# Designing a minibinder against a putative MobA-like protein

An exposed β-strand poses a mixed chemical problem. Its backbone offers polar groups that need hydrogen-bond partners once water is displaced, while its side chains may call for nonpolar cover. This site on a putative MobA-like protein from unclassified Paracoccaceae combines strands bearing tyrosine, leucine and isoleucine with proline-containing loops and charged helical residues. Because the structures here are computed, read every effect on binding as a prediction rather than a measurement.

Target sequence: MRGRDKLFEVVERTPILTRLVQYAQGCGAVYVTLPEPNHPRHDLLAGTQALPIYVPDAADGMSASIKRACAAVSGTSAKGMMILTGDLPDLTEAHFTQICTEWAKDQTRYVQAKDRDGKPGHPVIIPKSGWDDIETLQGDIGLRNILREKRIEYVSFKDYGPTLDLDTPEAWDAWRAAR

Starting binder, 77 residues: QEEVLRFMEEALDRMRAAAEEPGPVGEIVRPHYAALVNMYEVLKERGASEEEARAPKRQAEQLMEQMERLVRRALAQ

Backbone model:
Amino acid sequence: MRGRDKLFEVVERTPILTRLVQYAQGCGAVYVTLPEPNHPRHDLLAGTQALPIYVPDAADGMSASIKRACAAVSGTSAKGMMILTGDLPDLTEAHFTQICTEWAKDQTRYVQAKDRDGKPGHPVIIPKSGWDDIETLQGDIGLRNILREKRIEYVSFKDYGPTLDLDTPEAWDAWRAAR
Amino acid sequence: QEEVLRFMEEALDRMRAAAEEPGPVGEIVRPHYAALVNMYEVLKERGASEEEARAPKRQAEQLMEQMERLVRRALAQ
């Protein structure tokens, strides 16, 4: 995996964390953002090779987590940062593999998943040249404002894995029941 | 807190050369190095009592143990 150390992967904490980490590890080293060292979800990493990134200001919004990840990756030889945010239970290993394969063709490009309806989602890869823009993120606005003006290589999928985001306990319960 | 920061500084210093290697050892060490740098900088920025610094120290120790296991496994192959 000679290209694996070139991709810094960031996964936000999520109820399906272990599964997403397992899928992302096929593409490279995986980091998980956590608010503090004694956070309960830290123990979920023990069965994986994922590494923590501590974000004590995570309550300020998603921008804090992404900025901390960017700071950490800037100290490595990585050339891209793959970001997964939100609770996306229908993501599969194929989603991660196809995104990473596309990025490997030209590691200077933005690469982003699209769902069946053409809606952009996750995973998304930010090349090193785009990391300076990350410092402009604020609050919970996330990456959409930055990505709006970029030339993005999209990978289109025939499902809603990149965009199906569960944000309530009731939605999670309904999703589990339908499986 | 200063004792935990010194522990982390020493660990980072020991890892630096290996983190720059292009082979399988470097591939393992670089991600762990980045994680420990984050732990160090967060602890340094926030400050902590001796009691509050125990969790970061424990997590740094576990990170180092994980790295060593992976390196040993890779060299055995």

At the start, the binder's second helix lies against target Tyr31, Leu51, Ile53 and Tyr54, and its Glu45 forms a salt bridge with target Arg68. The third helix reaches target Pro37, His42, Gln49 and Leu51. Each candidate carries one swap and is compared with the incumbent, the best design so far.

## Asn38 to His

Swapping binder Asn38 to His is predicted to destabilize the complex severely. From the second helix, asparagine rests against target Ile53 and hydrogen-bonds to the backbone of target Tyr54. With histidine, no reliable binding arrangement emerges. Its ring can also form hydrogen bonds, but probably not with the same geometry. The starting design stays.

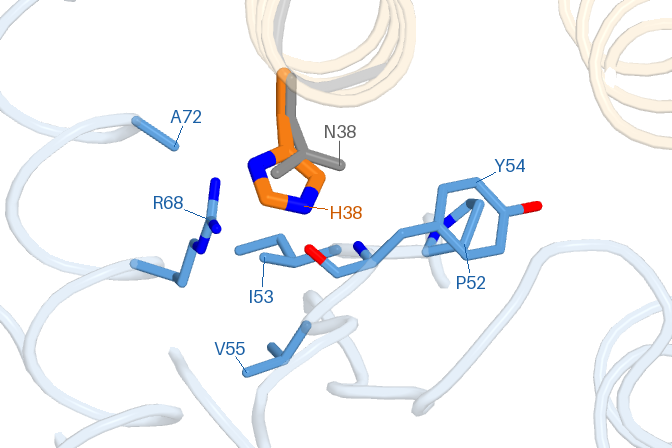
Binder Asn38 (gray) to His (orange), overlaid on the incumbent's pose, with target residues in blue, including Ile53 and Tyr54. Each close-up shows one of several predicted models, with close polar atoms joined by dashes; the text counts only contacts that most of the models share.

## Leu63 to Pro

Changing binder Leu63 to Pro is expected to hurt, and the swap is dropped. This third-helix leucine lies against target Leu51, whereas the candidate cannot be placed with confidence. Losing that nonpolar contact may matter, and proline, lacking a backbone NH, may also distort the helix.

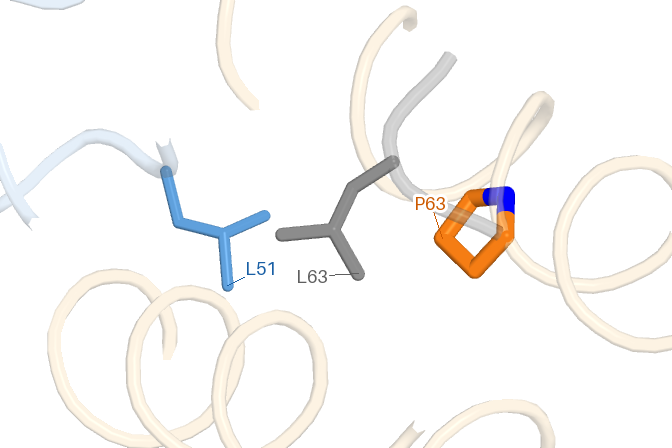
Leu63 to Pro, overlaid on the incumbent's pose beside target Leu51.

## Asn38 to Trp

The swap of binder Asn38 to Trp is predicted to be strongly deleterious. Asparagine's contacts with target Ile53 and the Tyr54 backbone give way to an uncertain placement of the whole binder. A bulky indole is presumably a poor substitute for a small amide so close to the strand. The incumbent stands.

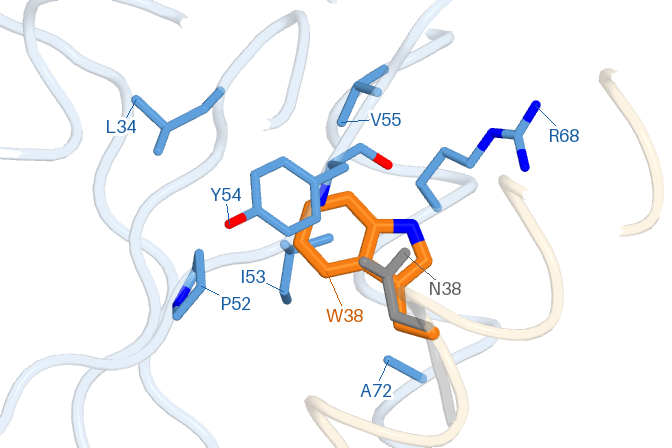
Asn38 to Trp, superimposed on the incumbent's pose near target Ile53, Tyr54 and Arg68.

## Asn38 to Met

A large loss of stability is predicted when binder Asn38 changes to Met, so asparagine stays. Methionine is flexible and could in principle cover target Ile53, but it has no amide to offer the backbone of target Tyr54. The candidate finds no convincing fit, suggesting that flexibility cannot replace this polar pairing.

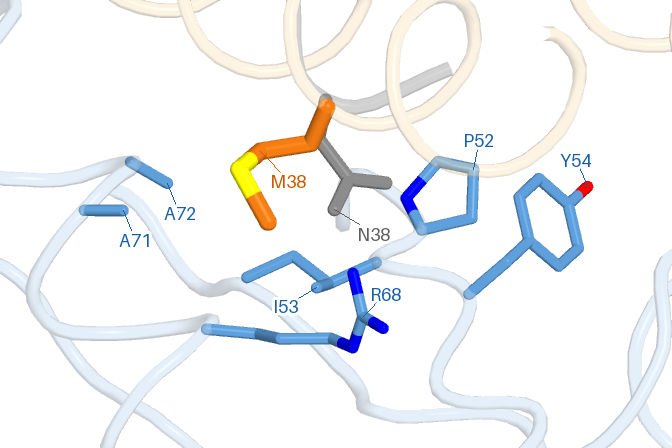
Asn38 to Met, with target Ile53, Tyr54, Ala71 and Ala72.

## Pro31 to Asn

Swapping binder Pro31 to Asn is predicted to stabilize the complex, and this candidate becomes the incumbent. The second-helix proline touches target Ala29, and its backbone hydrogen-bonds to target Tyr31. Asparagine gives up Ala29, keeps the backbone bond and adds a side-chain bond to the same tyrosine.

Elsewhere, binder Gln66 gains a hydrogen bond to the backbone of target Thr48, while binder Leu63 eases away from target Leu51. The benefit may come from the new polar contacts, from relieving a helix of proline, or both.

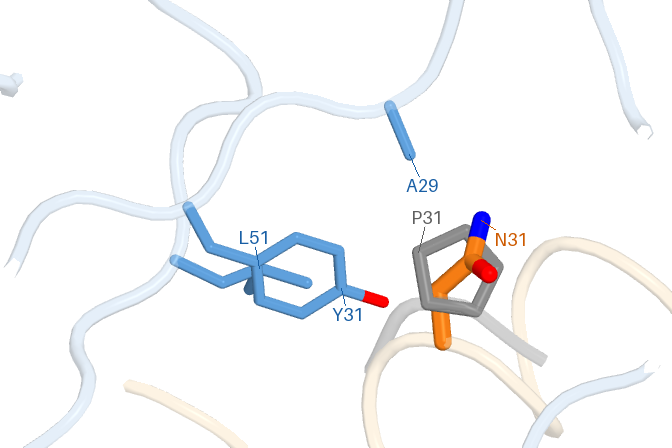
Pro31 to Asn, with target Ala29, Tyr31 and Leu51.

## Val42 to Glu

Changing binder Val42 to Glu is expected to hurt badly. Valine, on the second helix, nestles against target Tyr54 and Pro56, but the glutamate candidate has no well-defined docking position. A likely reason is the cost of stripping water from a carboxylate beside those rings. Valine is retained.

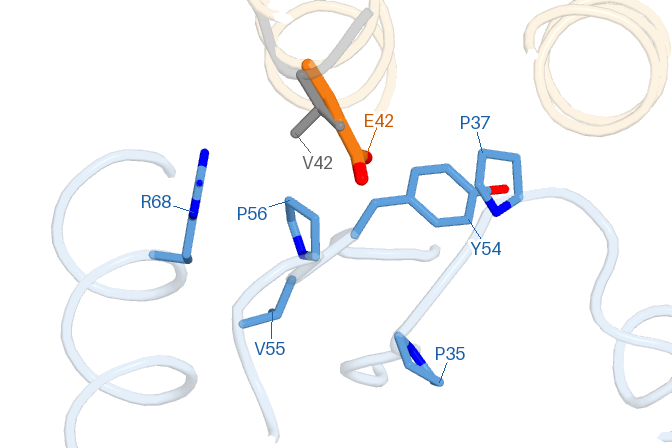
Val42 to Glu, overlaid on the incumbent's pose near target Tyr54, Pro56 and Arg68.

## Leu63 to Glu

The swap of binder Leu63 to Glu is predicted to be highly deleterious and is discarded. Leucine now only grazes target Leu51 and Pro52, yet glutamate leaves the binding mode unresolved. Such light contact hardly explains so large an effect, though a charge may be unwelcome beside this nonpolar patch.

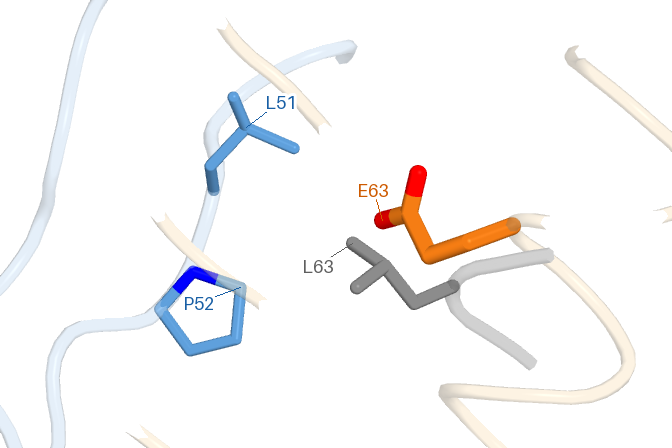
Leu63 to Glu, with target Leu51 and Pro52.

## Gln62 to Lys

Swapping binder Gln62 to Lys is predicted to be neutral, so the incumbent stays. The third-helix glutamine just brushes target His42, and lysine finds no lasting partner. There appears to be little to lose here, and the positive charge brings no evident gain.

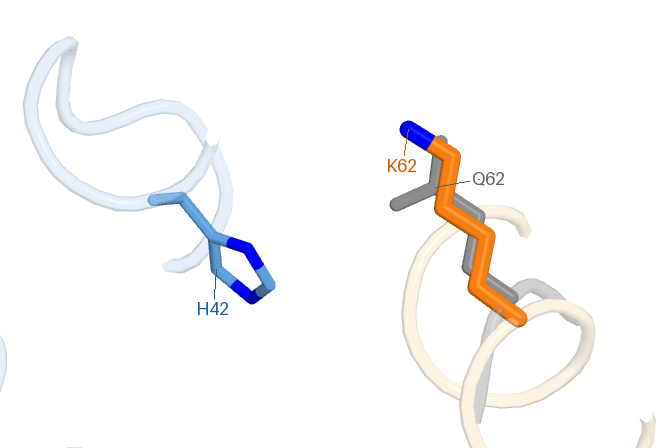
Gln62 to Lys, near target His42.

## Asn38 to Gly

Changing binder Asn38 to Gly is predicted to destabilize the complex greatly, and the candidate is set aside. Without the side chain that meets target Ile53 and the Tyr54 backbone, the binder has no dependable placement. Since removal fares as poorly as enlargement, crowding alone seems insufficient to explain this position's demands.

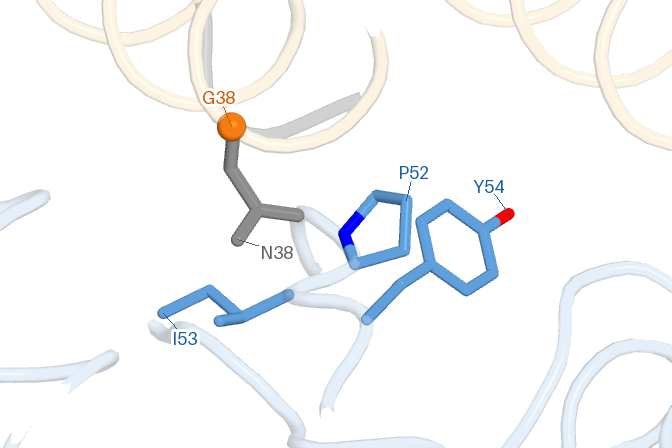
Asn38 to Gly, with target Pro52, Ile53 and Tyr54.

## Pro56 to Trp

The swap of binder Pro56 to Trp is expected to help and is carried forward. On the third helix, proline contacts target Pro37; tryptophan keeps that contact and extends to target Tyr54. Binder Gln66 also settles against target Gln49, while binder Met39 loses contact with target Pro52. A broad aromatic face suits both proline and tyrosine rings, so fuller coverage of this patch plausibly explains the gain.

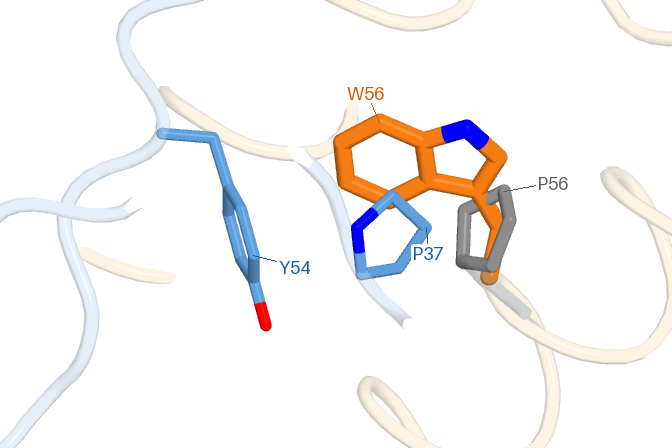
Binder Pro56 to Trp, with target Pro37 and Tyr54.

## Met64 to Leu

No appreciable effect is expected from changing binder Met64 to Leu, and methionine stays. Neither side chain engages the target consistently from this third-helix position. Elsewhere, binder Arg30 meets target Thr76, and binder Arg46 approaches the similarly charged target Arg68. These shifts may offset each other or simply be minor.

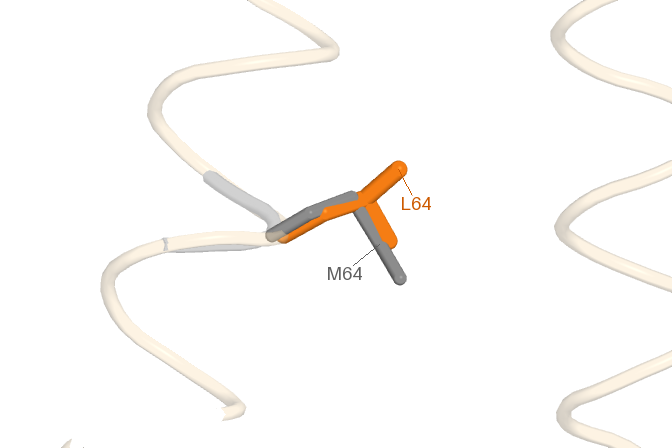
Met64 to Leu, with no target residue near enough to draw.

## Gln66 to Ala

Trimming binder Gln66 to Ala is predicted to be neutral. This third-helix position loses its hydrogen bond to the target's Thr48 backbone and its contact with target Gln49, while binder Arg46 nears target Arg68. The lost bond may be worth little because water can replace it. The incumbent keeps glutamine.

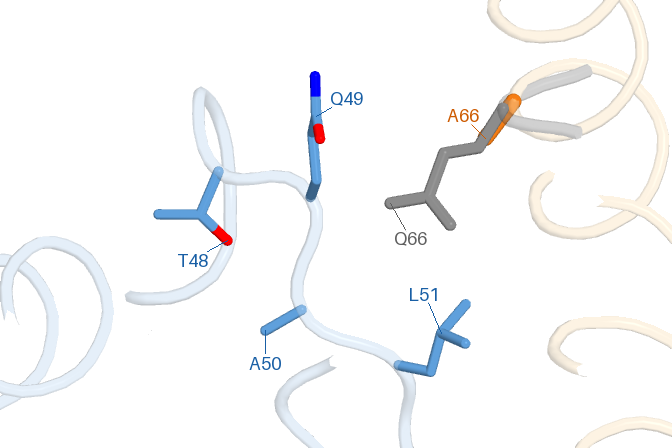
Gln66 to Ala, with target Thr48, Gln49, Ala50 and Leu51.

## Gln59 to Glu

Swapping binder Gln59 to Glu is expected neither to help nor to hurt, and it is not adopted. Both residues lie against target Pro37 and His42 from the third helix. Glutamate trades a hydrogen bond to the Pro37 backbone for bonds to target His42 and Tyr54, and also leans on that tyrosine. However, binder Ala55 leaves target Pro37 and binder Gln66 leaves target Gln49, so gains and losses may balance.

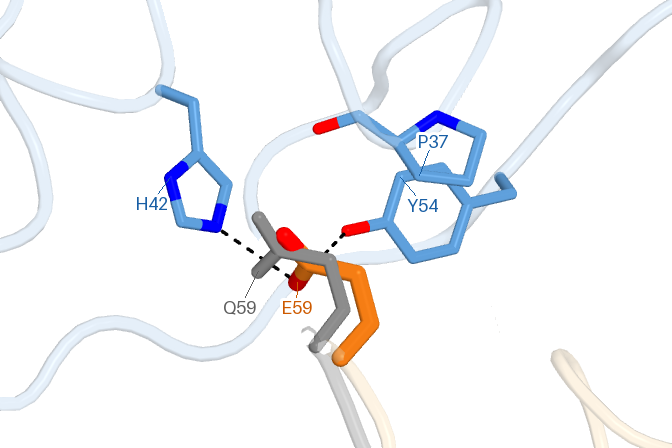
Gln59 to Glu, with target Pro37, His42 and Tyr54.

## Gln1 to Ser

Changing binder Gln1 to Ser is predicted to be beneficial, making this candidate the incumbent. The position lies in the loop at the binder's amino terminus, where neither residue maintains contact with the target. The contacts do not explain the improvement.

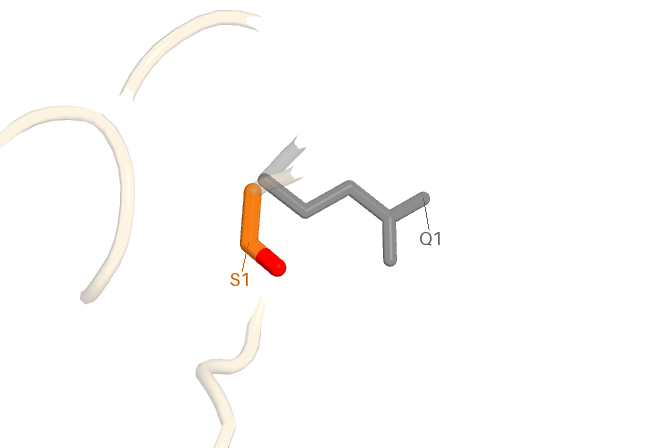
Gln1 to Ser, with no target residue close enough to show.

## Met39 to Val

The swap of binder Met39 to Val is predicted to destabilize the complex, so methionine remains. Both touch target Tyr54 from the second helix, but the surroundings shift. Binder Ala34 gains contact with target Tyr31 and Ala72, binder Ala55 leaves target Pro37, and binder Gln59 exchanges its hydrogen bonds to target His42 and the Pro37 backbone for bonding to Tyr54. Shorter, β-branched valine may change how the helices sit on the target.

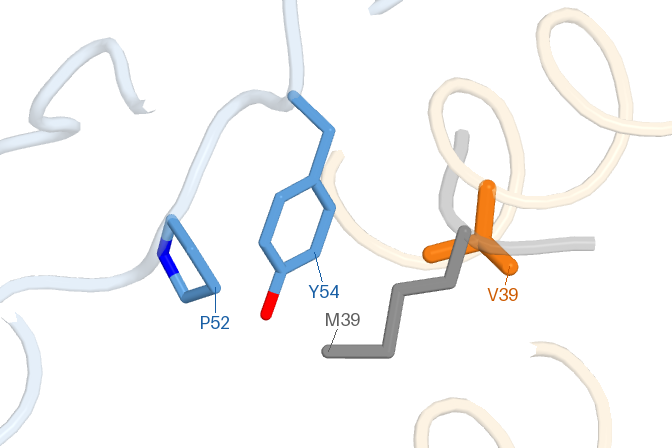
Met39 to Val, with target Pro52 and Tyr54.

## Arg58 to Met

Predicted stability is essentially unchanged when binder Arg58 changes to Met. The third-helix arginine only skims the target's Asn38, and methionine makes no persistent contact. The charge appears dispensable, but with nothing gained, the incumbent stays.

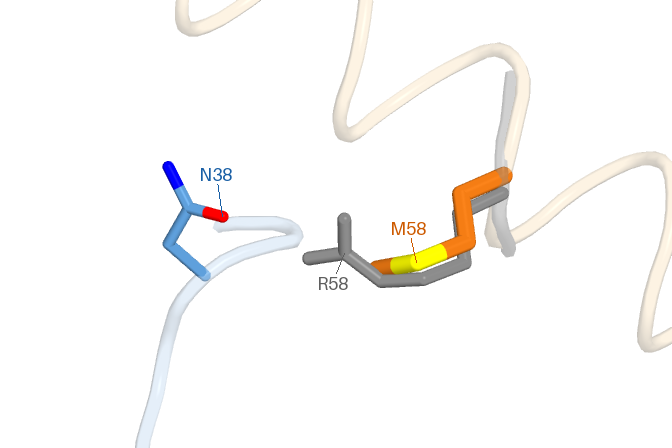
Arg58 to Met, near target Asn38.

## Trp56 to Tyr

Changing binder Trp56 to Tyr is predicted to be neutral, and tryptophan is kept. Tyrosine still spans target Pro37 and Tyr54, although binder Gln59 loses its hydrogen bonds to target His42 and the Pro37 backbone. Aromatic coverage seems to matter more than which of these rings supplies it.

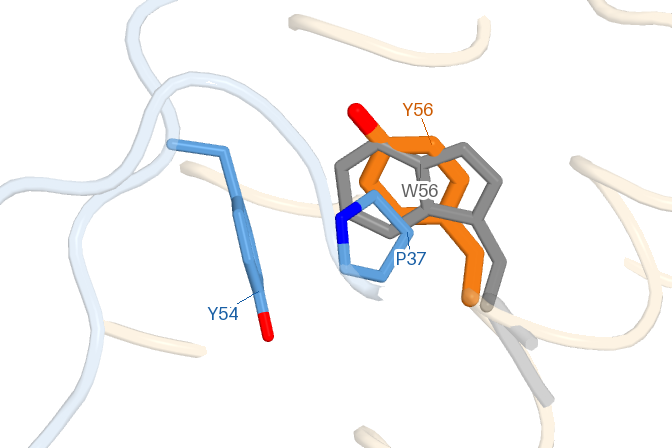
Trp56 to Tyr, with target Pro37 and Tyr54.

## Asn38 to Ile

Swapping binder Asn38 to Ile is expected to hurt severely, and it is rejected. Asparagine lies against target Ile53 and Tyr54 and bonds to the latter's backbone, whereas isoleucine instead meets target Ala71 and Ala72. Binder Val42 loses target Tyr54, and binder Gln66 loses its bond to target Thr48. New contacts from binder Ala34 to target Ala72 and binder Gln59 to target Tyr54 apparently cannot compensate. The amide probably helps align the helix with the strand.

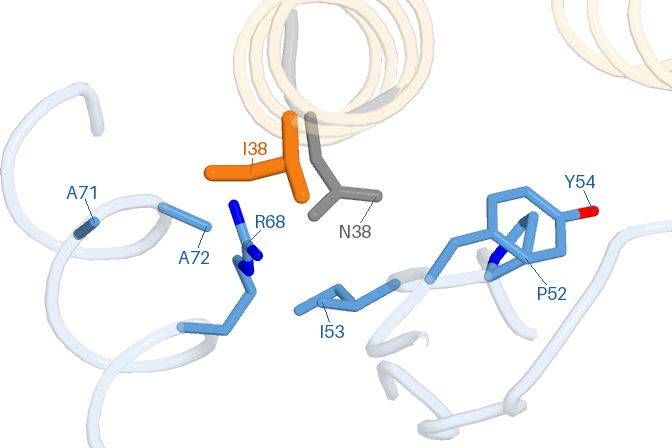
Asn38 to Ile, with target Ile53, Tyr54, Ala71 and Ala72.

## The resulting design

The best design carries Pro31 to Asn, Pro56 to Trp and Gln1 to Ser. Together they are predicted to stabilize the complex greatly relative to the start, and the interface is modeled with confidence.

Final sequence: SEEVLRFMEEALDRMRAAAEEPGPVGEIVRNHYAALVNMYEVLKERGASEEEARAWKRQAEQLMEQMERLVRRALAQ

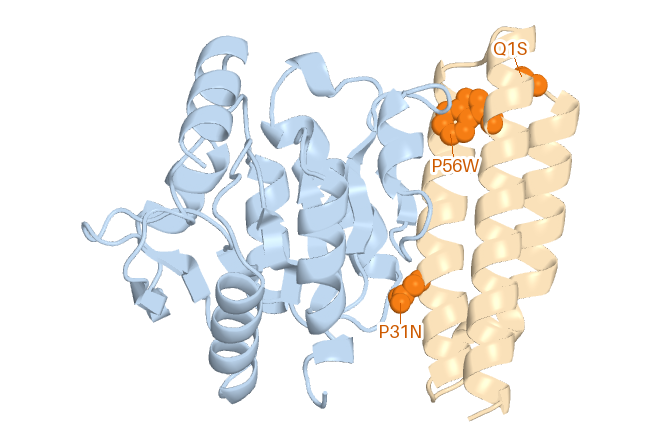
The whole final complex, with the target pale blue, the binder pale orange and the side chains that differ from the start as orange spheres.

## What this target wants from a binder

The predictions favor a precise polar contact surrounded by nonpolar packing, centered on target Tyr54. Binder position 38 calls for asparagine, which bonds to that residue's backbone; histidine, tryptophan, methionine, glycine and isoleucine all fare far worse. Nearby on the binder, the favored choices are valine at 42, methionine over valine at 39, and tryptophan or tyrosine at 56 to span target Pro37 and Tyr54.

Farther along the binder, the predictions prefer asparagine to proline at 31, although only its backbone bond to target Tyr31 persists in the final model. They also favor leucine at 63 and, for no evident reason, serine at 1. Binder positions 58, 59, 62, 64 and 66 tolerate the swaps tried, even where hydrogen bonds are lost. The main changes to avoid, by these predictions, are replacing binder Asn38, placing glutamate at 42 or 63, and putting proline at 63.